# Mutations in a nanobody designed against a Mesorhizobium aldehyde-activating protein

The target was an aldehyde-activating protein from Mesorhizobium.

Target sequence: MITRRAECSCGQLSAVCSGEIVRISVCHCLDCKRRTGSAFSCNVRFKEGDVSIQGRAADFTRIGEQGGRVSYSFCPDCGTTVHYRIDTQPGVIAIPVGAFADPSFPPPFQSFYHDSRRCEWVEISAEPLAKIG

Starting nanobody, numbered sequentially along the chain: QWQLVESGGGLVQAGGSLRLSCTASGFDTSLLDQAWYRQTAGNEREWVAFIFLGDFTVYAKSVKGRFTISRDNAKNTVYLQMNSLKPEDTAVYYCATDVYDRDEDRFYWYWGQGTPVTVSS

Folding the sequences together gives this model.
Amino acid sequence: MITRRAECSCGQLSAVCSGEIVRISVCHCLDCKRRTGSAFSCNVRFKEGDVSIQGRAADFTRIGEQGGRVSYSFCPDCGTTVHYRIDTQPGVIAIPVGAFADPSFPPPFQSFYHDSRRCEWVEISAEPLAKIG
Amino acid sequence: QWQLVESGGGLVQAGGSLRLSCTASGFDTSLLDQAWYRQTAGNEREWVAFIFLGDFTVYAKSVKGRFTISRDNAKNTVYLQMNSLKPEDTAVYYCATDVYDRDEDRFYWYWGQGTPVTVSS
Repeated sequence: MITRRAECSCGQLSAVCSGEIVRISVCHCLDCKRRTGSAFSCNVRFKEGDVSIQGRAADFTRIGEQGGRVSYSFCPDCGTTVHYRIDTQPGVIAIPVGAFADPSFPPPFQSFYHDSRRCEWVEISAEPLAKIG
Repeated sequence: QWQLVESGGGLVQAGGSLRLSCTASGFDTSLLDQAWYRQTAGNEREWVAFIFLGDFTVYAKSVKGRFTISRDNAKNTVYLQMNSLKPEDTAVYYCATDVYDRDEDRFYWYWGQGTPVTVSS
């Protein structure tokens, strides 16, 4: 069993993940760019029961493109988002891959809005990679 | 035109089994998430089972160990095998899938019309 630890920049908000990776995906949508301050977001999903959260979090909730509520949990001290949930994907929790700070983290399986919204200078070299959008 | 067509519902005795099918047409579901939900009168739809890319599955607590979601990508069909049925499982069952609309450059969570299941004592 592999155990992985994600944490905010200051370390007080953390998620310990002790299960199978459900999926890893990249999203190039404009909201993901604004929210992360990056050219794209990269997130991993685990079953909720495989994730243990510690520390204090503030929440930001929005309505996603599919009409479901997306709830982001971030450290109020340093601003790092450590986990989030989407109402249309119950039973799983998403964690930004960057919060693991692990250059050996497994690569993504999916890239959303890959052709329509990806910055042209970004290449995702993972194989295989399902390119959608 | 996109369609999701559920089938396999009906009347069954408690302890029995049913297999629901949901066939998609007009789009390919093999790279996207698919789910079964159910709804009783006067209540919100509740999720039952999800199947993710790579055939990873999650189940609601009330059905875990009794229900199995699976899919056949060659037939563009997702299934819900329901075993050890209880009267509490009586509901209209809906399949749902993530769909990419190329013309709008946008994802939708798309619903079937539903198939009723009645479990009698």

All structures and outcomes were computational predictions, and none was measured in a laboratory.

## Candidate 1: Phe56→Tyr + Asp105→Tyr

Two binder residues became tyrosine. Phe56, in CDR2, had rested against target Val22 and Lys47. Asp105, in CDR3, had touched target Tyr113, hydrogen-bonded to Ser116, and held Arg117 through a salt bridge and a backbone hydrogen bond.

The pair was predicted to weaken binding greatly, and the starting design was kept. The mutant could not be placed reliably on the target. Losing the aspartate's polar contacts was a plausible cause, although either mutation could have contributed.

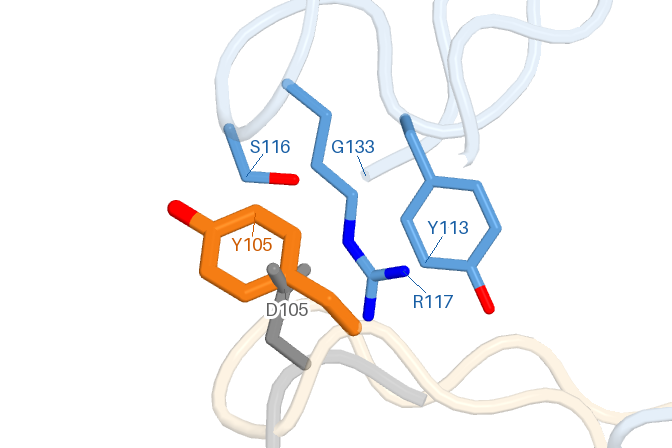
Asp105→Tyr, overlaid on the earlier pose, with the old side chain in gray, the new one in orange, and target Tyr113, Ser116, Arg117 and Gly133 in blue. These views use one predicted model apiece and draw its polar contacts as dashes; a bond that most other predictions lack is treated as absent in the text.

## Candidate 2: Val58→Trp + Tyr100→Ile + Asp105→Tyr

Binder Val58 had contacted target Lys47, Tyr100 had lain against target Ile132 and Gly133, and Asp105 had paired with target Arg117.

Replacing all three was predicted to leave binding about the same, so the starting design stayed. The nanobody sat differently, however. Trp58 met target Gln66, Phe112, Tyr113 and Ile132, Ile100 grazed target Ile21 through Arg23, and Tyr105 reached target Ile2 and Pro106. The result therefore said little about what the original arrangement tolerated.

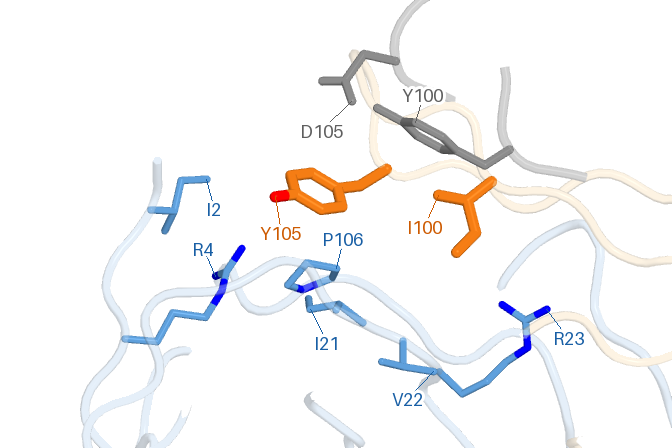
Asp105→Tyr and Tyr100→Ile, with the old binder overlaid on the new pose, near target Ile2, Ile21, Val22, Arg23 and Pro106.

## Candidate 3: Leu32→Tyr + Phe52→Tyr + Leu53→Val

In the binder's CDR1, Leu32 had brushed target Ile132. In CDR2, Phe52 had sat on target Val22 and Val92, and Leu53 against target Gln110.

This candidate was expected to be a stronger binder and became the best design so far. Tyr52 kept both valine contacts and added a hydrogen bond to the backbone of target Pro90. Val53 met target Phe109, while Tyr32 remained peripheral. Binder Tyr100 and Phe107 also gained contacts with target Tyr113 and Gln66, respectively. The hydroxyl at position 52 may have helped by anchoring an already well-seated ring, but its effect was not isolated.

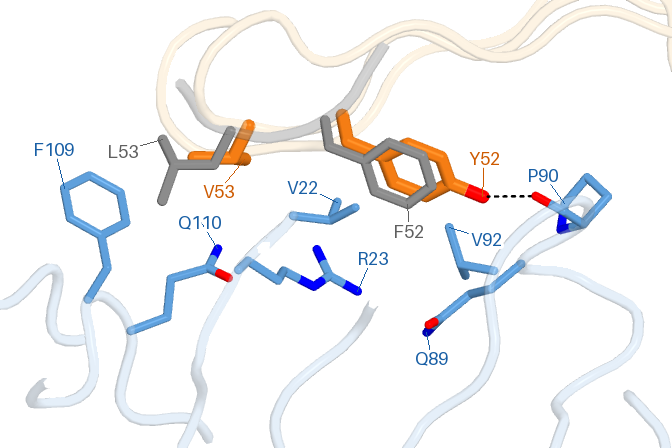
Phe52→Tyr and Leu53→Val with target Val22, Pro90, Val92, Phe109 and Gln110.

## Candidate 4: Tyr52→Leu

Leucine replaced binder Tyr52, which had covered target Val22 and Val92 and bonded to the Pro90 backbone.

A far weaker binder was expected, and tyrosine was retained. No dependable pose emerged. Leucine is hydrophobic but has neither a flat ring nor a hydroxyl, suggesting that this site needed more than a nonpolar side chain.

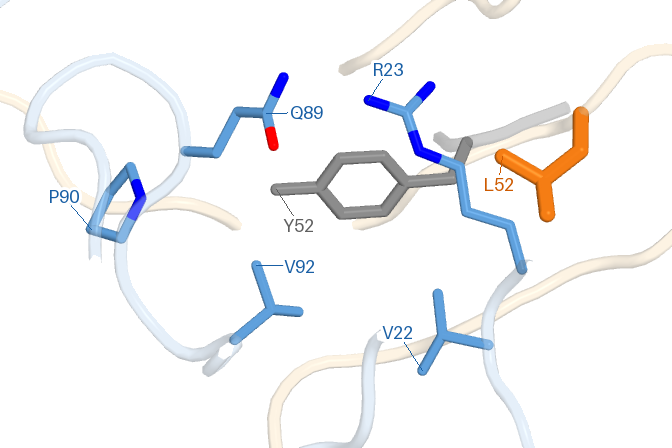
Tyr52→Leu with target Val22, Gln89, Pro90 and Val92.

## Candidate 5: Tyr100→Thr

Binder Tyr100, which had spanned target Tyr113, Ile132 and Gly133, became threonine.

The mutation was predicted to weaken binding and was dropped. The nanobody shifted, leaving Thr100 in faint contact with target Ile86 and Thr88. Binder Asp98 lost its hydrogen bond to target Gln66, and Asp105 lost those to target Ser116 and Arg117. The large ring had probably helped hold CDR3 where these bonds could form.

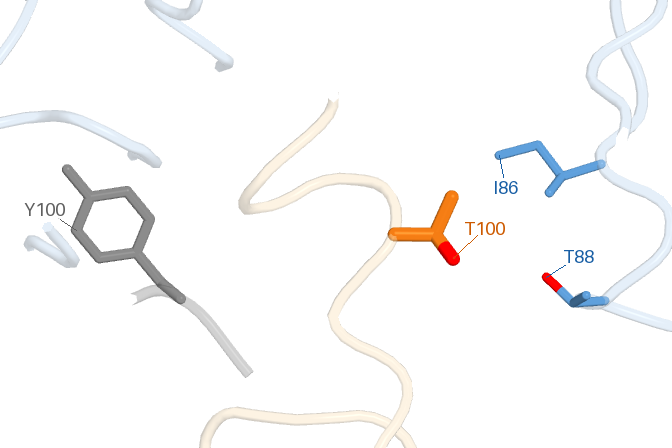
Tyr100→Thr, with the old binder overlaid on the new pose, near target Ile86 and Thr88.

## Candidate 6: Asp103→Ser

Serine replaced binder Asp103, a CDR3 residue with no lasting target contact.

Predicted binding was essentially unchanged, and the mutation was not adopted. Serine also found no partner, so the charge here appeared dispensable. Elsewhere, binder Val53 lost its contact with target Phe109 at no evident cost.

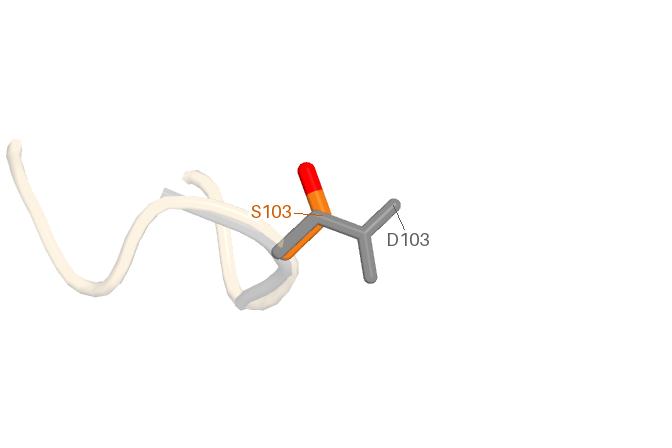
Asp103→Ser, with no target residue near enough to be drawn.

## Candidate 7: Phe56→Ile

Binder Phe56, whose ring had lain against target Val22 and Lys47, became isoleucine.

The change was predicted to strengthen binding and was carried forward. Ile56 kept both contacts and added target Glu20, so a compact, branched side chain may have fitted this surface better. The gain came although binder Val53, Arg106 and Phe107 lost contacts with target Phe109, Glu65 and Gln66, respectively.

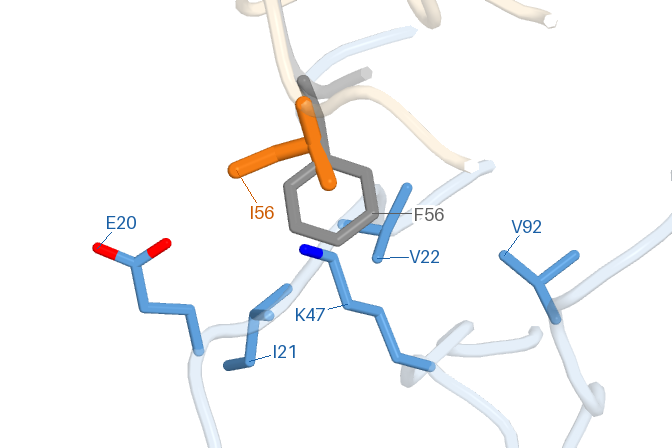
Phe56→Ile with target Glu20, Val22 and Lys47.

## Candidate 8: Tyr100→Leu + Arg106→Glu

Both mutations lay in the binder's CDR3. Tyr100 had rested on target Tyr113, Ile132 and Gly133, while Arg106 had only skimmed target Glu65 and Tyr113.

The candidate was expected to be a much weaker binder and was set aside. In a shifted pose, Leu100 contacted target Phe112 and Tyr113, and Glu106 bonded to the backbone of target Gln66. Binder Asp105 lost both hydrogen bonds, and Phe107 left target Tyr113. The resemblance to candidate 5 pointed to the missing ring, though reversing a charge near target Glu65 could also have mattered.

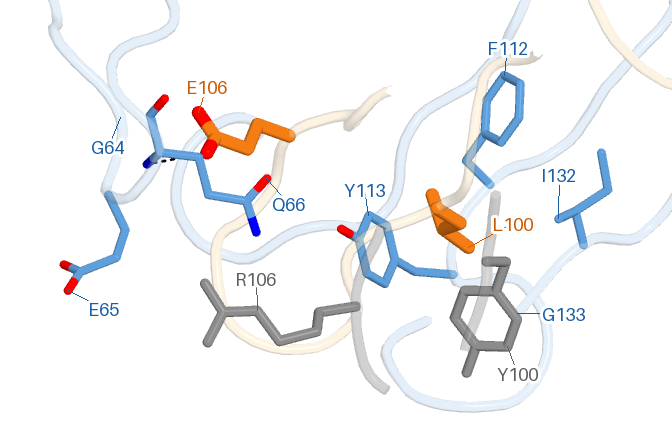
Tyr100→Leu and Arg106→Glu with target Glu65, Gln66, Phe112, Tyr113 and Ile132.

## Candidate 9: Leu31→Arg + Gly54→Arg + Asp55→Gly

Of these three binder residues, Leu31 had lightly touched target Gln110, Ala130 and Ile132, whereas Gly54 and Asp55 had no consistent partners.

Binding was predicted to stay about level, and the best design so far was kept. Arg31 hydrogen-bonded to the backbone of target Lys131, Arg54 lay against target Phe109, and Gly55 remained free. The added contacts brought no clear net benefit, although opposing effects could have cancelled.

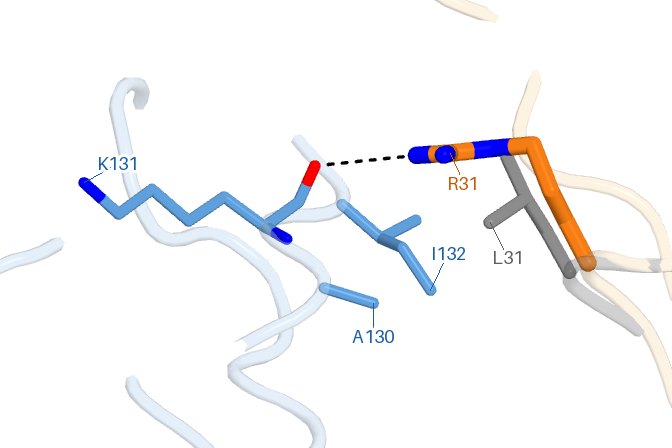
Leu31→Arg with target Ala130, Lys131 and Ile132.

## Candidate 10: Val99→Gly

This mutation removed the side chain of binder Val99, which had not engaged the target persistently.

The result was expected to bind about equally well and was not retained. Gly99 likewise made no stable contact. Binder Asp105 gained contact with target Tyr113, among a few other additions, but position 99 itself seemed to contribute little.

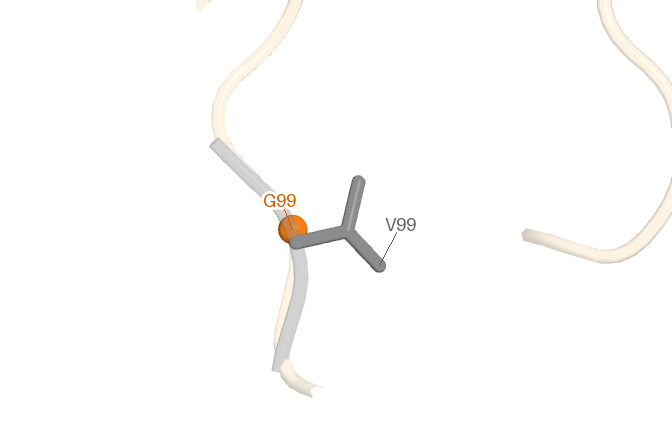
Val99→Gly, with no target residue within drawing distance.

## Candidate 11: Asp33→Thr + Ile56→Leu + Phe107→Thr

One residue changed in each binder CDR. Asp33 had formed a salt bridge with target Arg23, Ile56 had contacted target Glu20, Val22 and Lys47, and Phe107 had nestled among target Phe112, Tyr113 and Ile132.

Together the mutations were predicted to weaken binding severely, and all were discarded. The complex had no trustworthy pose. Threonine could supply neither the charge at position 33 nor the aromatic surface at 107, making both likely losses, but the three effects could not be separated.

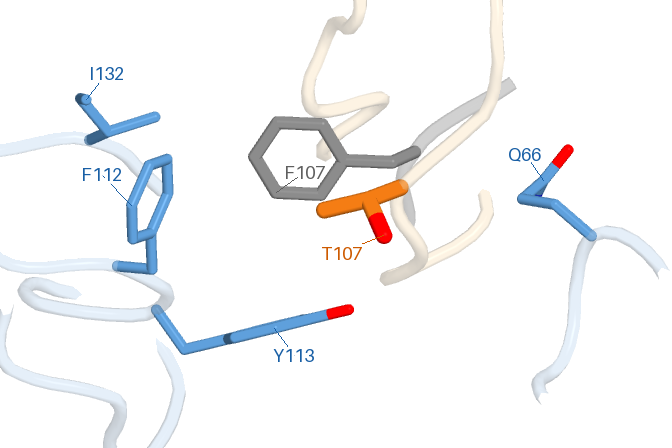
Phe107→Thr with target Gln66, Phe112, Tyr113 and Ile132.

## Candidate 12: Asp105→Gln

Glutamine replaced binder Asp105, which had hydrogen-bonded to target Ser116 and Arg117 and formed a salt bridge with the latter.

A weaker binder was expected, so aspartate stayed. Gln105 preserved only the backbone hydrogen bond to target Arg117. The longer, neutral amide lost the salt bridge and the serine bond, suggesting that a short, charged side chain suited this target loop.

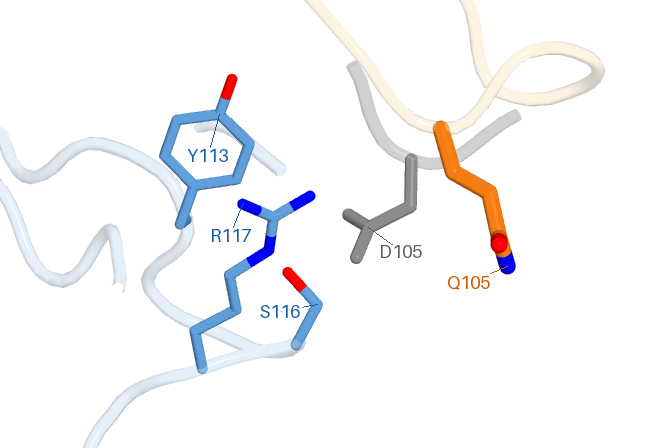
Asp105→Gln with target Tyr113, Ser116 and Arg117.

## Candidate 13: Asp105→Pro

The same binder aspartate, partner of target Ser116 and Arg117, next became proline.

This was predicted to weaken binding sharply and was not kept. Pro105 merely grazed target Glu65 and Tyr113, the pose moved, and binder Phe107 came away from target Phe112 and Tyr113. Besides lacking charge, proline has no backbone amide hydrogen and restricts loop shape, which may explain why even the bond that glutamine had preserved was lost.

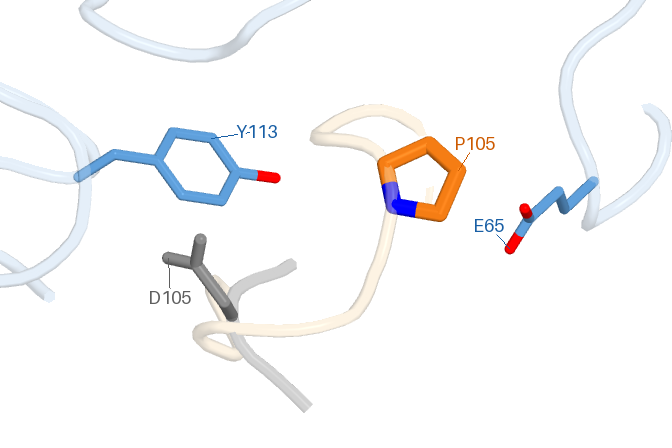
Asp105→Pro, with the old binder overlaid on the new pose, near target Glu65 and Tyr113.

## Candidate 14: Tyr52→Leu + Phe107→Met

Binder Tyr52 had contacted target Val22, Gln89 and Val92 and bonded to Pro90. Binder Phe107 had sat against target Phe112, Tyr113 and Ile132.

With both replaced, the nanobody was expected to be a far weaker binder, and the pair was dropped. Its placement on the target was uncertain. Because Tyr52→Leu alone had done similar damage in candidate 4, the result could not show whether methionine was tolerated at 107.

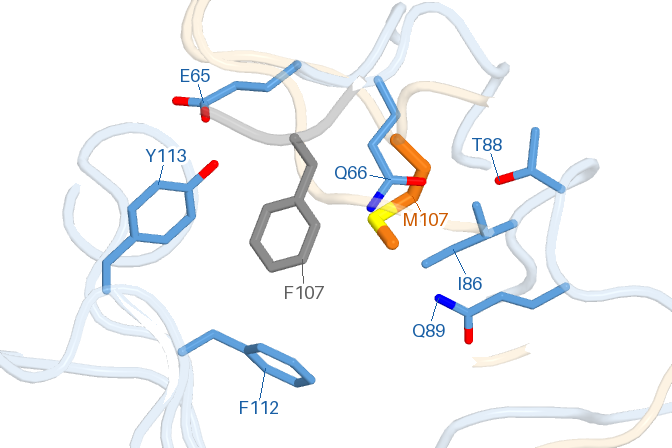
Phe107→Met, overlaid on the earlier pose, with target Gln66, Thr88, Phe112 and Tyr113.

## Candidate 15: Gly54→Arg + Asp98→Leu

Arginine replaced binder Gly54, which had lacked a regular target contact, and leucine replaced Asp98, which had hydrogen-bonded to target Gln66.

The pair was predicted to strengthen binding, making this the best design so far. Arg54 rested on target Phe109 and Leu98 against target Gln66, while binder Ile56 lost contact with target Lys47. Arginine can interact favorably with an aromatic ring, and leucine costs less to bury than a carboxylate. Either could have helped, although Arg54 had brought no net gain alongside different mutations in candidate 9.

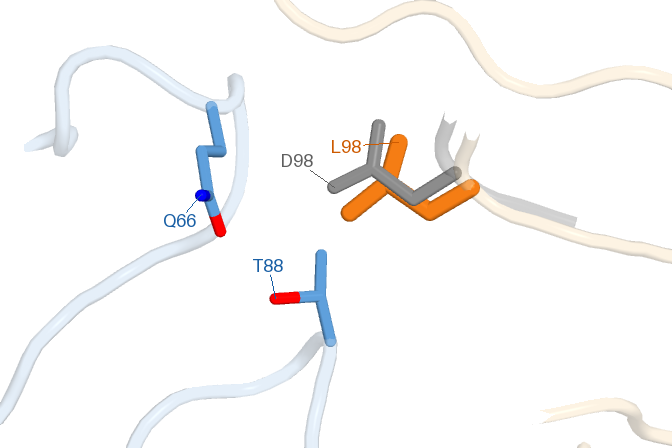
Asp98→Leu with target Gln66 and Thr88.

## Candidate 16: Leu31→Arg + Arg54→Gly + Arg102→Pro

In the updated binder, Leu31 had made a backbone hydrogen bond to target Gln110, Arg54 had touched target Phe109, and Arg102 had no stable partner.

The triple mutant was expected to be a weaker binder and was not carried forward. None of the new residues held a target contact. Losing the Gln110 and Phe109 interactions was a likely reason, though proline could also have altered CDR3.

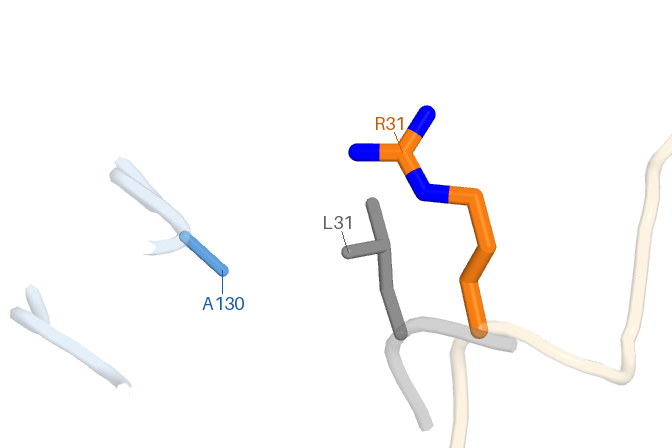
Leu31→Arg with target Ala130.

## Candidate 17: Leu98→Phe

Binder Leu98, which had leaned on target Gln66, became phenylalanine.

Little change in binding was predicted, and leucine remained. Phe98 made the same contact, suggesting that the site had room for a larger nonpolar group but gained nothing clear from it.

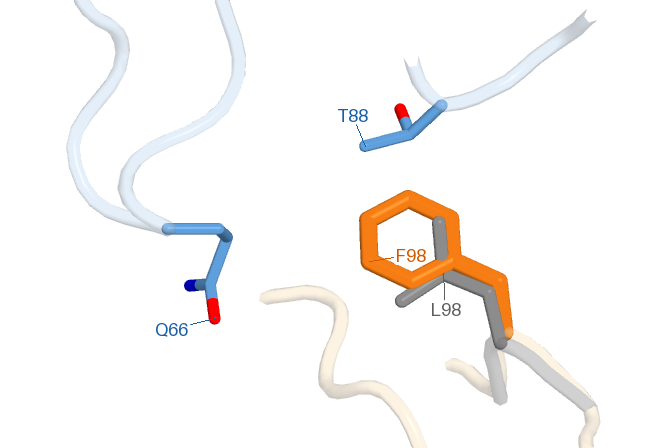
Leu98→Phe with target Gln66 and Thr88.

## Candidate 18: Leu31→Arg + Arg54→Leu + Leu98→Gln

Binder Leu31, Arg54 and Leu98 had engaged target Gln110, Phe109 and Gln66, respectively.

Their replacement was predicted to weaken binding, leaving the best design so far in place. Leu54 still contacted target Phe109, but Arg31 only brushed target Gln110, Lys131 and Ile132, and Gln98 had no lasting contact. The losses at positions 31 and 98 offered a plausible explanation, although no mutation was isolated.

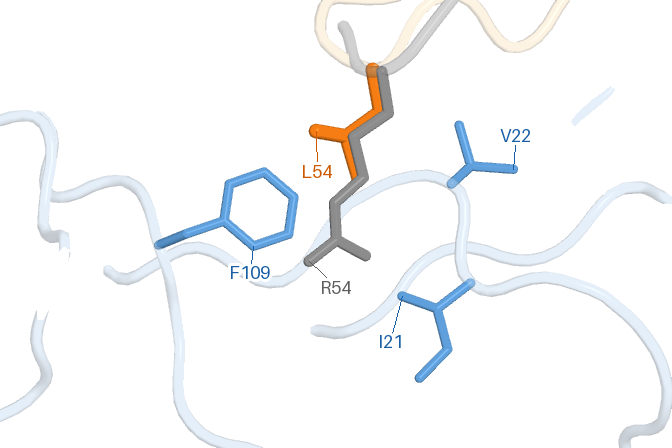
Arg54→Leu with target Ile21, Val22 and Phe109.

## The resulting design

Candidate 15 was the best overall. It carried Leu32→Tyr + Phe52→Tyr + Leu53→Val + Gly54→Arg + Phe56→Ile + Asp98→Leu. Its interface was modelled with confidence, and it was expected to be a far stronger binder than the starting nanobody.

Final sequence: QWQLVESGGGLVQAGGSLRLSCTASGFDTSLYDQAWYRQTAGNEREWVAFIYVRDITVYAKSVKGRFTISRDNAKNTVYLQMNSLKPEDTAVYYCATLVYDRDEDRFYWYWGQGTPVTVSS

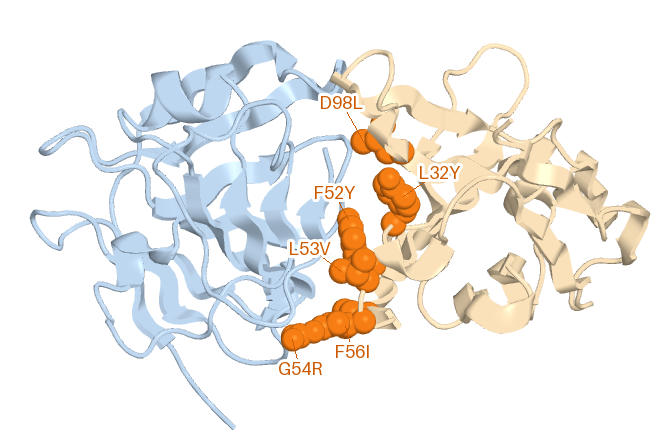
The final complex, with the target in pale blue, the binder in pale orange, and side chains differing from the start as orange spheres.

## What the predictions favored

In the binder's CDR2, the predictions favored an aromatic residue at 52 over target Val22 and Val92, with tyrosine also bonding to the Pro90 backbone. Isoleucine was preferred to phenylalanine at 56, beside target Glu20 and Val22. In CDR3, they favored Tyr100 against target Tyr113 and Ile132, and the short, acidic Asp105 at target Ser116 and Arg117.

Evidence for other binder positions came mainly from combined mutations and was less certain. It supported Asp33 opposite target Arg23, Phe107 among target Phe112, Tyr113 and Ile132, Arg54 on target Phe109, and leucine or phenylalanine at 98 against target Gln66. Binder positions 99 and 103 tolerated smaller residues.

Within this pose, the predictions argued against replacing the rings at binder positions 52 and 100 with smaller side chains, and against neutralizing Asp105, especially with proline.